# Editing a minibinder against an Asp23/Gls24 family protein

An arginine juts from a strand in the middle of this binding site, with an aspartate nearby and a helix alongside. It belongs to the target, an Asp23/Gls24 family envelope stress response protein from the Terrabacteria group. Every structure and binding outcome here is computed; none is measured.

Target sequence: MSETDQTAERDQTGEPTEPAPQTNESWSPDAVDAVESAVLGVPGVAELYRAKPTLQSAVAAVQRISARGEPPRVVVDGDVLRVVIATDGFAPAPQVARAVHDAALAAAEAAGHALSRVDVRVARVG

Starting minibinder, 86 residues: NEIYLNKNPDYIIILKTKKGKKLIVAIQIKDKEFEAILLDEDMNILGYHLSRNIPDEELLEEAKAFVEEQKEEYDIEEVYIFKIER

Backbone model:
Amino acid sequence: MSETDQTAERDQTGEPTEPAPQTNESWSPDAVDAVESAVLGVPGVAELYRAKPTLQSAVAAVQRISARGEPPRVVVDGDVLRVVIATDGFAPAPQVARAVHDAALAAAEAAGHALSRVDVRVARVG
Amino acid sequence: NEIYLNKNPDYIIILKTKKGKKLIVAIQIKDKEFEAILLDEDMNILGYHLSRNIPDEELLEEAKAFVEEQKEEYDIEEVYIFKIER
Repeated sequence: MSETDQTAERDQTGEPTEPAPQTNESWSPDAVDAVESAVLGVPGVAELYRAKPTLQSAVAAVQRISARGEPPRVVVDGDVLRVVIATDGFAPAPQVARAVHDAALAAAEAAGHALSRVDVRVARVG
Repeated sequence: NEIYLNKNPDYIIILKTKKGKKLIVAIQIKDKEFEAILLDEDMNILGYHLSRNIPDEELLEEAKAFVEEQKEEYDIEEVYIFKIER
């Protein structure tokens, strides 16, 4: 009898109830703010850059500019949240990126957004 | 700290800009995780990318998407990909 821990891979079932991401255009401004604040709160993060928009995310950016005077810096692309940061150069970039990943995912989930993943890019170190 | 590399990269990729400069990308994909480090010729870290919770069958596509992003960002004309077998 093999171990049943293989069931830990069940999120690969592809069920439509998974990350049917309602994209950035469905995120409330408060949810975007919560995620961005969580990222900026991670030790070692020096800056949160604006992630590259996609056609899919551009509508949400226009709406956020109209409502808040600035576009979101984090971008949902399909079912993926994209985050681009600079680190302060004191903590290793991989360590900071992993903490940012976890913080952004948790904040999005707390705001009611089920993401399939979070992509973190460190575009500048120090 | 500018000599940091993934411990066991699956791919080493050389990117050449139109002006002949070279960038090095080391990519590791395993355990639902994509990790990439972008280096210049002096081995300074220019960037780092982490994505987790990716189904194993999609990890290669994540690596390909990352390479395409670097091609646009750094005006890359030539890409050389070396797969590391273990």

That arginine is target Arg121. The binder's fourth strand runs beside it, with Tyr48 and Leu50 making backbone hydrogen bonds to target Val122 and Val120. Below, residues belong to the binder unless marked as the target's. Each mutant is made from the best design so far, the baseline, and compared with it.

## p.Arg52Ala + p.Glu73Asp

Q: Strand residue Arg52 salt-bridges target Asp102 and rests against target His101, while helix residue Glu73 pairs with target Arg121. What does shortening both do?

A: Predicted binding is weaker, and the binder cannot be placed reliably. Either edit may cost a salt bridge.

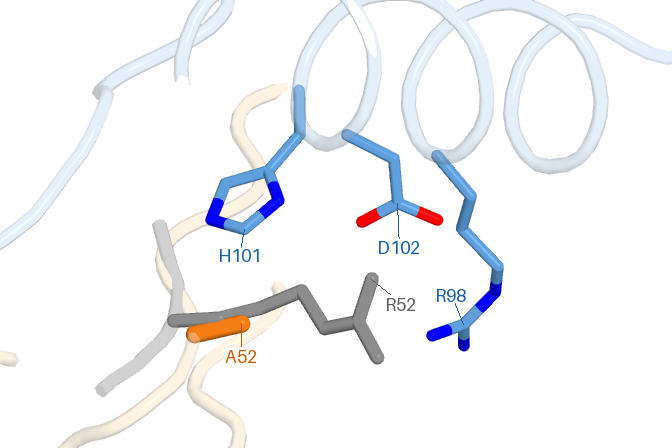
p.Arg52Ala, with the old side chain gray, the new one orange, and target Arg98, His101 and Asp102 blue. In every panel, a dashed line is a polar contact in that particular model; some don't hold up in repeat predictions, and the text doesn't count them.

## p.Ser51Lys + p.Pro55Tyr

Q: Ser51 hydrogen-bonds to target Asp119; loop residue Pro55 has no consistent contact. How do larger residues fare?

A: They bring a predicted loss. Lysine could in principle pair with aspartate, but the pose is too uncertain to explain the result.

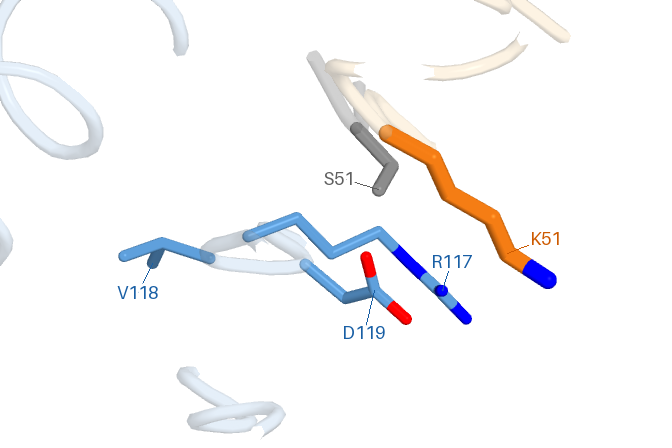
p.Ser51Lys beside target Arg117, Val118 and Asp119.

## p.Leu50Arg + p.Glu72Met

Q: Leu50 lies against target Arg98, and helix residue Glu72 salt-bridges target Lys52. What follows when both positions change charge?

A: The modelled interaction gets weaker, with no dependable pose. Adding a positive charge and removing a negative one probably suits this basic surface poorly.

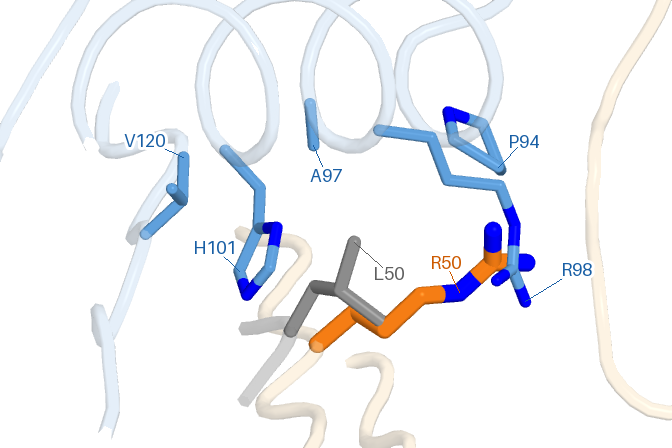
p.Leu50Arg overlaid on the baseline pose, near target Ala97, Arg98 and Val120.

## p.His49Tyr + p.Glu73Asp

Q: His49 only grazes target Asp119, Val120 and Arg121, and Glu73 pairs with that arginine. What about a larger ring and a shorter acid?

A: The result is a predicted loss, with contacts unresolved. Since p.Glu73Asp also appears in an earlier loss, tyrosine may not be responsible.

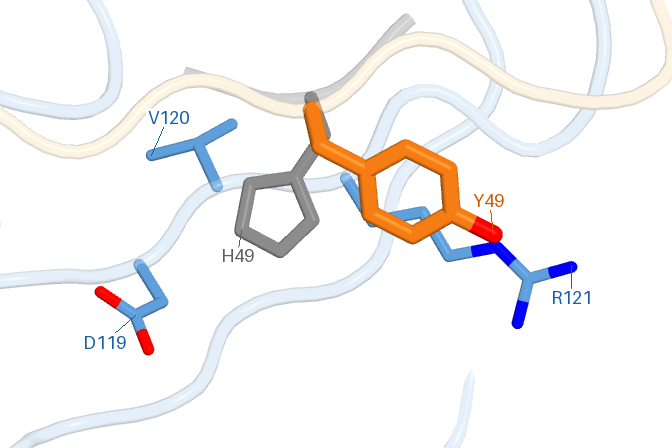
p.His49Tyr beside target Asp119, Val120 and Arg121.

## p.Gly47Gln

Q: Strand residue Gly47 makes slight contact with target Val122. What does adding a side chain do?

A: Predicted binding is about level, so the edit is not kept. Gln47 hydrogen-bonds to target Arg121 and meets target Ala123, without evident benefit here.

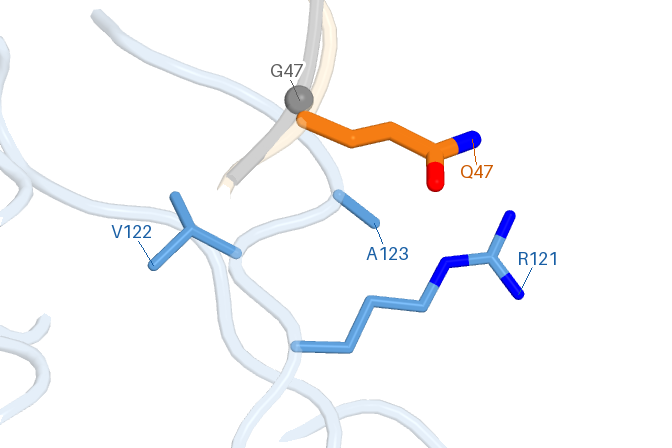
p.Gly47Gln beside target Arg121, Val122 and Ala123.

## p.Ser51Arg + p.Arg52Glu

Q: Ser51 bonds to target Asp119, and Arg52 to target Asp102. What if the first turns positive and the second negative?

A: Predicted binding weakens and the placement is uncertain. Glu52 would face an acid, so repulsion may contribute.

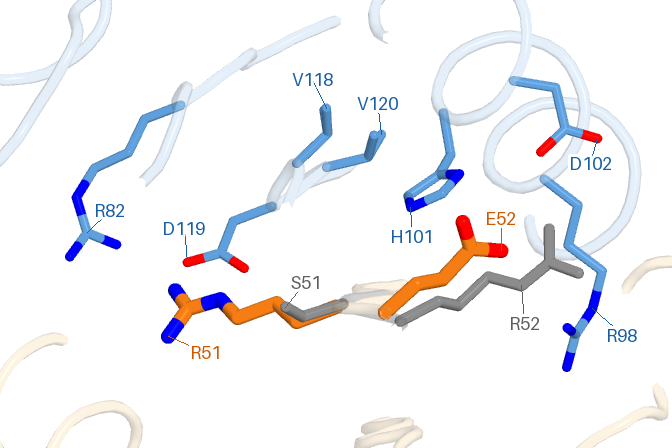
p.Ser51Arg + p.Arg52Glu overlaid on the baseline pose, near target Arg98, His101, Asp102 and Asp119.

## p.Ile81Val

Q: Ile81, on the fifth strand, has no regular target partner. Does trimming it matter?

A: The prediction is essentially unchanged, and the baseline stays. The pose is uncertain, but the outcome fits a position away from the interface.

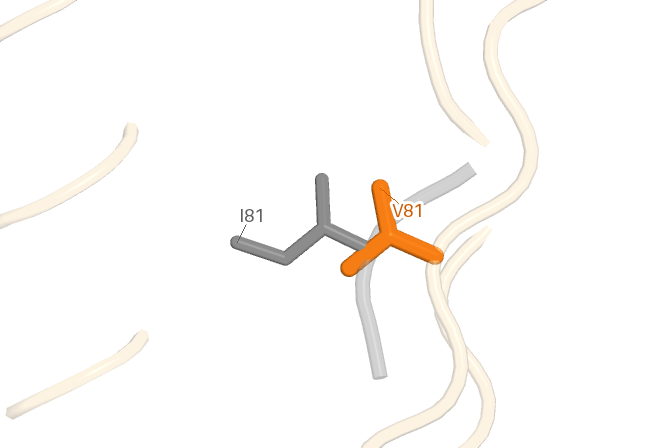
p.Ile81Val, with no target residue close enough to draw.

## p.His49Phe + p.Ile54Trp

Q: His49 skims the target strand, while loop residue Ile54 leans on target Arg117. How do two hydrophobic aromatics fare?

A: They give a large predicted gain and become the baseline. Phe49 packs against target Asp119, Val120 and Arg121, and Trp54 against target Arg117. Glu69 now presses on target Arg121, while Glu62 leaves both its salt bridge with target Arg117 and its position near the like-charged target Asp119. Fuller packing probably helps, though neither edit can be credited alone.

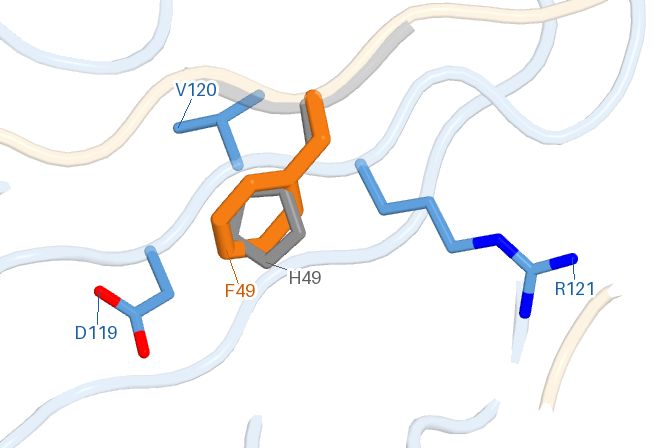
p.His49Phe beside target Asp119, Val120 and Arg121.

## p.Leu50Gln + p.Glu69Ile

Q: Leu50 sits against target Ala97 and Arg98; helix residue Glu69 salt-bridges target Arg121. What if the first becomes polar and the second nonpolar?

A: Predicted binding is far weaker, with no trustworthy pose. Lost hydrophobic packing, lost charge pairing or both could explain it.

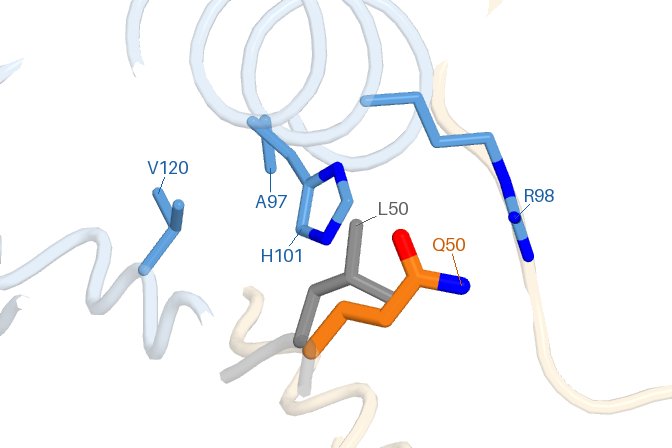
p.Leu50Gln overlaid on the baseline pose, near target Ala97, Arg98 and Val120.

## p.Leu46Asp + p.Ser51Phe

Q: Leu46 brushes target Val122 through Val125, and Ser51 hydrogen-bonds to target Arg117 and Asp119. What do an acid and a ring do on this strand?

A: A large predicted loss follows. Asp46 only grazes target Ala123, and Phe51 rests on target Asp119 without serine's bonds. Phe49 loses its packing against target Asp119 and Val120, and Asn53 its bond to the backbone of target Ser116, suggesting a disturbed fit.

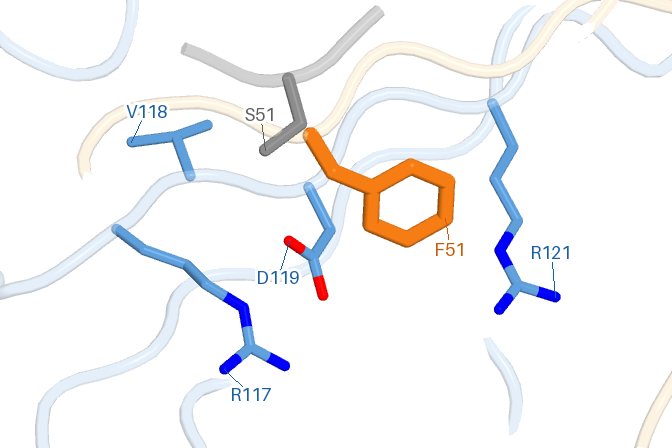
p.Ser51Phe beside target Arg117, Asp119 and Arg121.

## p.Ile45Thr + p.Phe49Ala

Q: Loop residue Ile45 lightly touches target Val125, while Phe49 covers the target strand. What happens when both shrink?

A: The modelled interaction gets much weaker. Thr45 just reaches target Ala93 and Val125, Ala49 scarcely meets target Val120 and Arg121, and Glu62 again approaches target Asp119. The missing ring is a plausible cause, though not isolated.

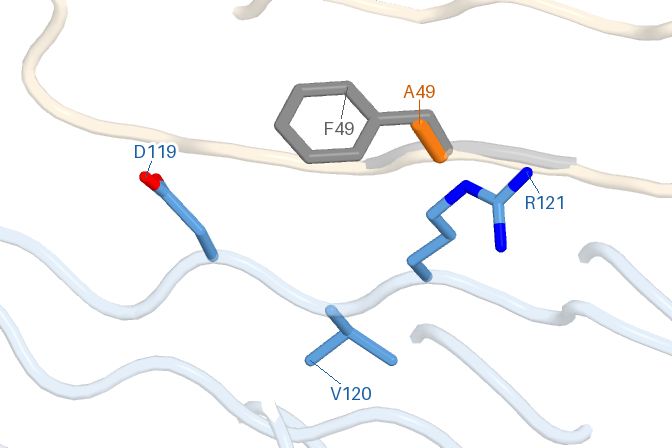
p.Phe49Ala beside target Asp119, Val120 and Arg121.

## p.Arg52Phe

Q: Arg52 contacts target His101 and Asp102 but also sits near the positive target Arg98. How does an uncharged ring compare?

A: Predicted binding drops sharply. Phe52 still lies against target His101, but the bridge to target Asp102 is gone, as is that from Glu72 to target Lys52. Arginine's charge pairing apparently outweighs the nearby repulsion.

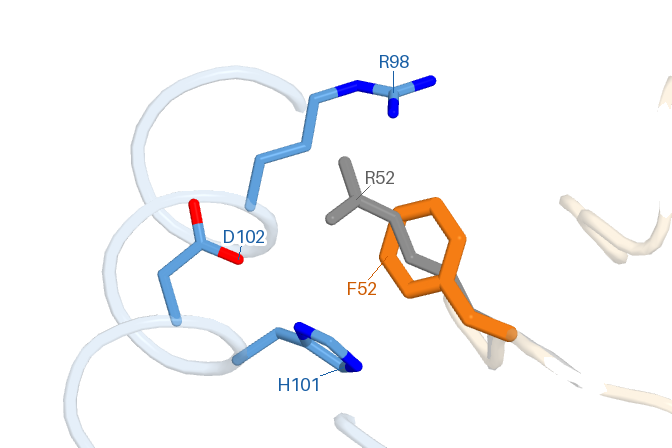
p.Arg52Phe beside target Arg98, His101 and Asp102.

## p.Phe49Ile + p.Glu69Arg

Q: Phe49 and Glu69 both contact target Arg121. What do a branched side chain and a charge reversal bring?

A: They bring a large predicted loss and an unresolved pose. Isoleucine may cover the strand less well, and Arg69 may repel the target arginine.

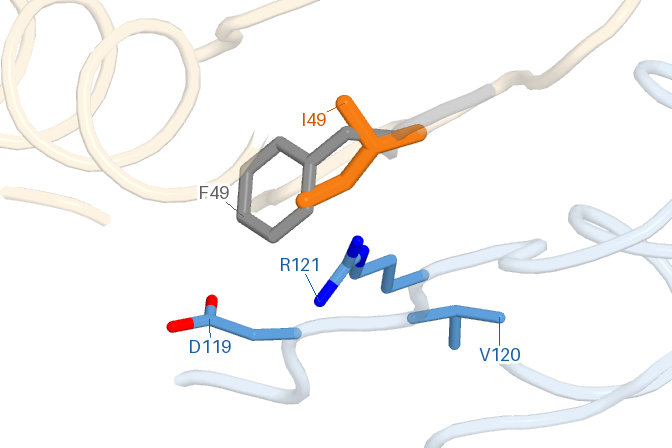
p.Phe49Ile overlaid on the baseline pose, near target Asp119, Val120 and Arg121.

## p.Tyr48Phe + p.Phe49Leu

Q: Tyr48 nestles among target Ala93, Pro94, Ala97 and Val122; Phe49 spans target Asp119 to Arg121. What comes of two conservative edits?

A: Predicted binding is much weaker. With no reliable placement, the loss of the hydroxyl at 48 cannot be separated from that of the ring at 49.

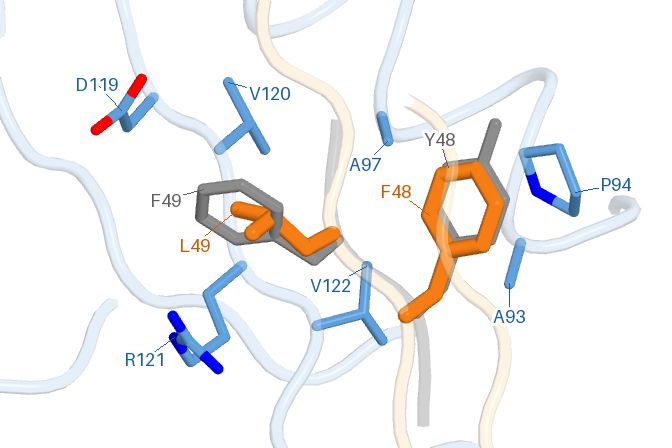
p.Tyr48Phe + p.Phe49Leu near target Pro94, Ala97, Arg121 and Val122.

## p.Gly47Gln + p.Gln70Ile

Q: Gly47 grazes target Val122 and Val125, and helix residue Gln70 grazes target Arg121. How do glutamine and isoleucine fare?

A: The modelled interaction gets stronger, and both edits enter the baseline. Gln47 hydrogen-bonds to target Arg121 and packs against target Ala123; Ile70 remains marginal. This comes despite Glu62 nearing target Asp119, and Asn53 and Glu72 losing their bonds to target Ser116 and Lys52. Gln47 alone was neutral earlier, so the predicted gain may depend on Ile70 or the changed background.

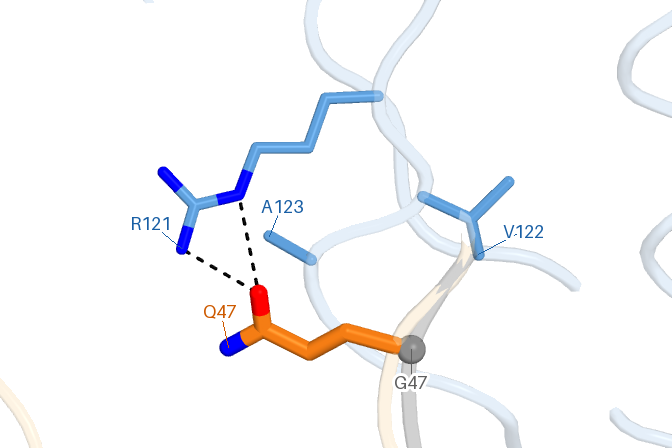
p.Gly47Gln beside target Arg121, Val122 and Ala123.

## p.Gln47Leu

Q: Gln47 bonds to target Arg121 and touches target Ala123. What does a nonpolar residue of similar size do?

A: It causes a large predicted loss. Leu47 packs against both residues, Ile45 gains contact with target Val125, and Glu62 moves away from target Asp119. None of this seems to replace the amide's hydrogen bonding.

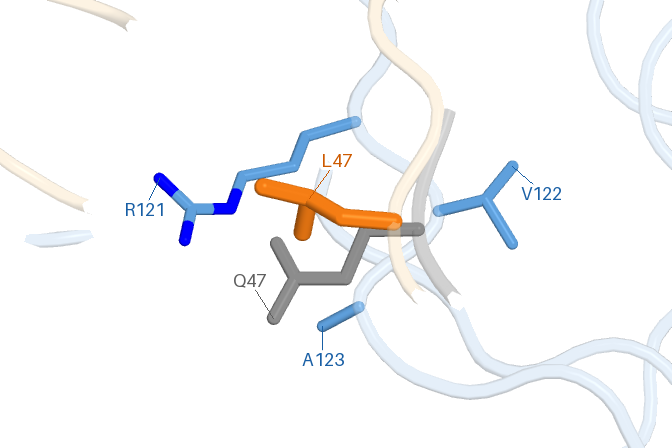
p.Gln47Leu beside target Arg121, Val122 and Ala123.

## p.Trp54Met

Q: Trp54 rests on target Arg117. How does a slimmer, flexible side chain compare?

A: Predicted binding is stronger, and the edit is kept. Met54 touches the same arginine, so the contacts do not explain the difference.

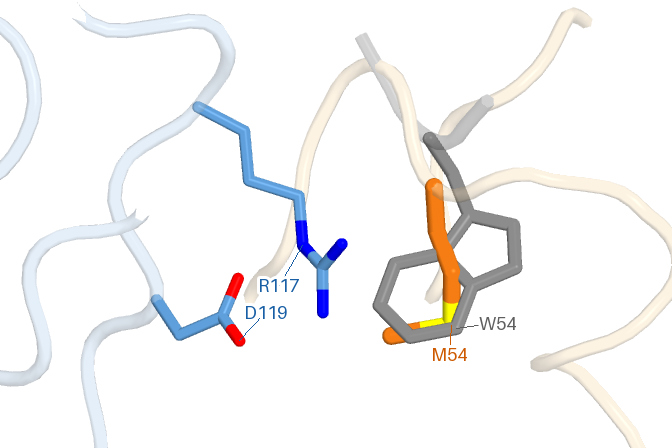
p.Trp54Met beside target Arg117 and Asp119.

## The resulting design and what the target wants

The best design carries p.Gly47Gln + p.His49Phe + p.Ile54Met + p.Gln70Ile. Its predicted binding is far stronger than at the start, and its interface is modelled with confidence.

Final sequence: NEIYLNKNPDYIIILKTKKGKKLIVAIQIKDKEFEAILLDEDMNILQYFLSRNMPDEELLEEAKAFVEEIKEEYDIEEVYIFKIER

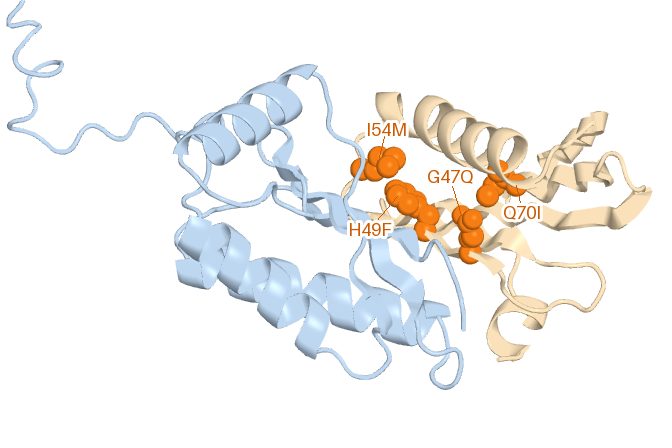
The final complex, target pale blue and binder pale orange, with side chains that differ from the start as orange spheres.

The predictions favor a binder strand paired with target Val120 and Val122, with Tyr48 and Leu50 packed toward the target helix. Along that strand they favor a hydrogen-bonding glutamine at 47, phenylalanine at 49, a small polar serine at 51 and arginine at 52 to reach target Asp102. In the following loop, methionine at 54 is preferred to tryptophan. Single edits support the choices at 47, 52 and 54; those at 48 to 51 rest on paired edits.

Around the strand, the modelled interface matches acids to the target's basic residues: Glu33 and Glu35 to target Arg98, Glu58 to target Arg117, and Glu69 and Glu73 to target Arg121. The predictions argue against leucine at 47, nonaromatic residues at 49, polar or charged ones at 50, bulk at 51, losing the positive charge at 52, and removing or shortening the acids that face target Arg121.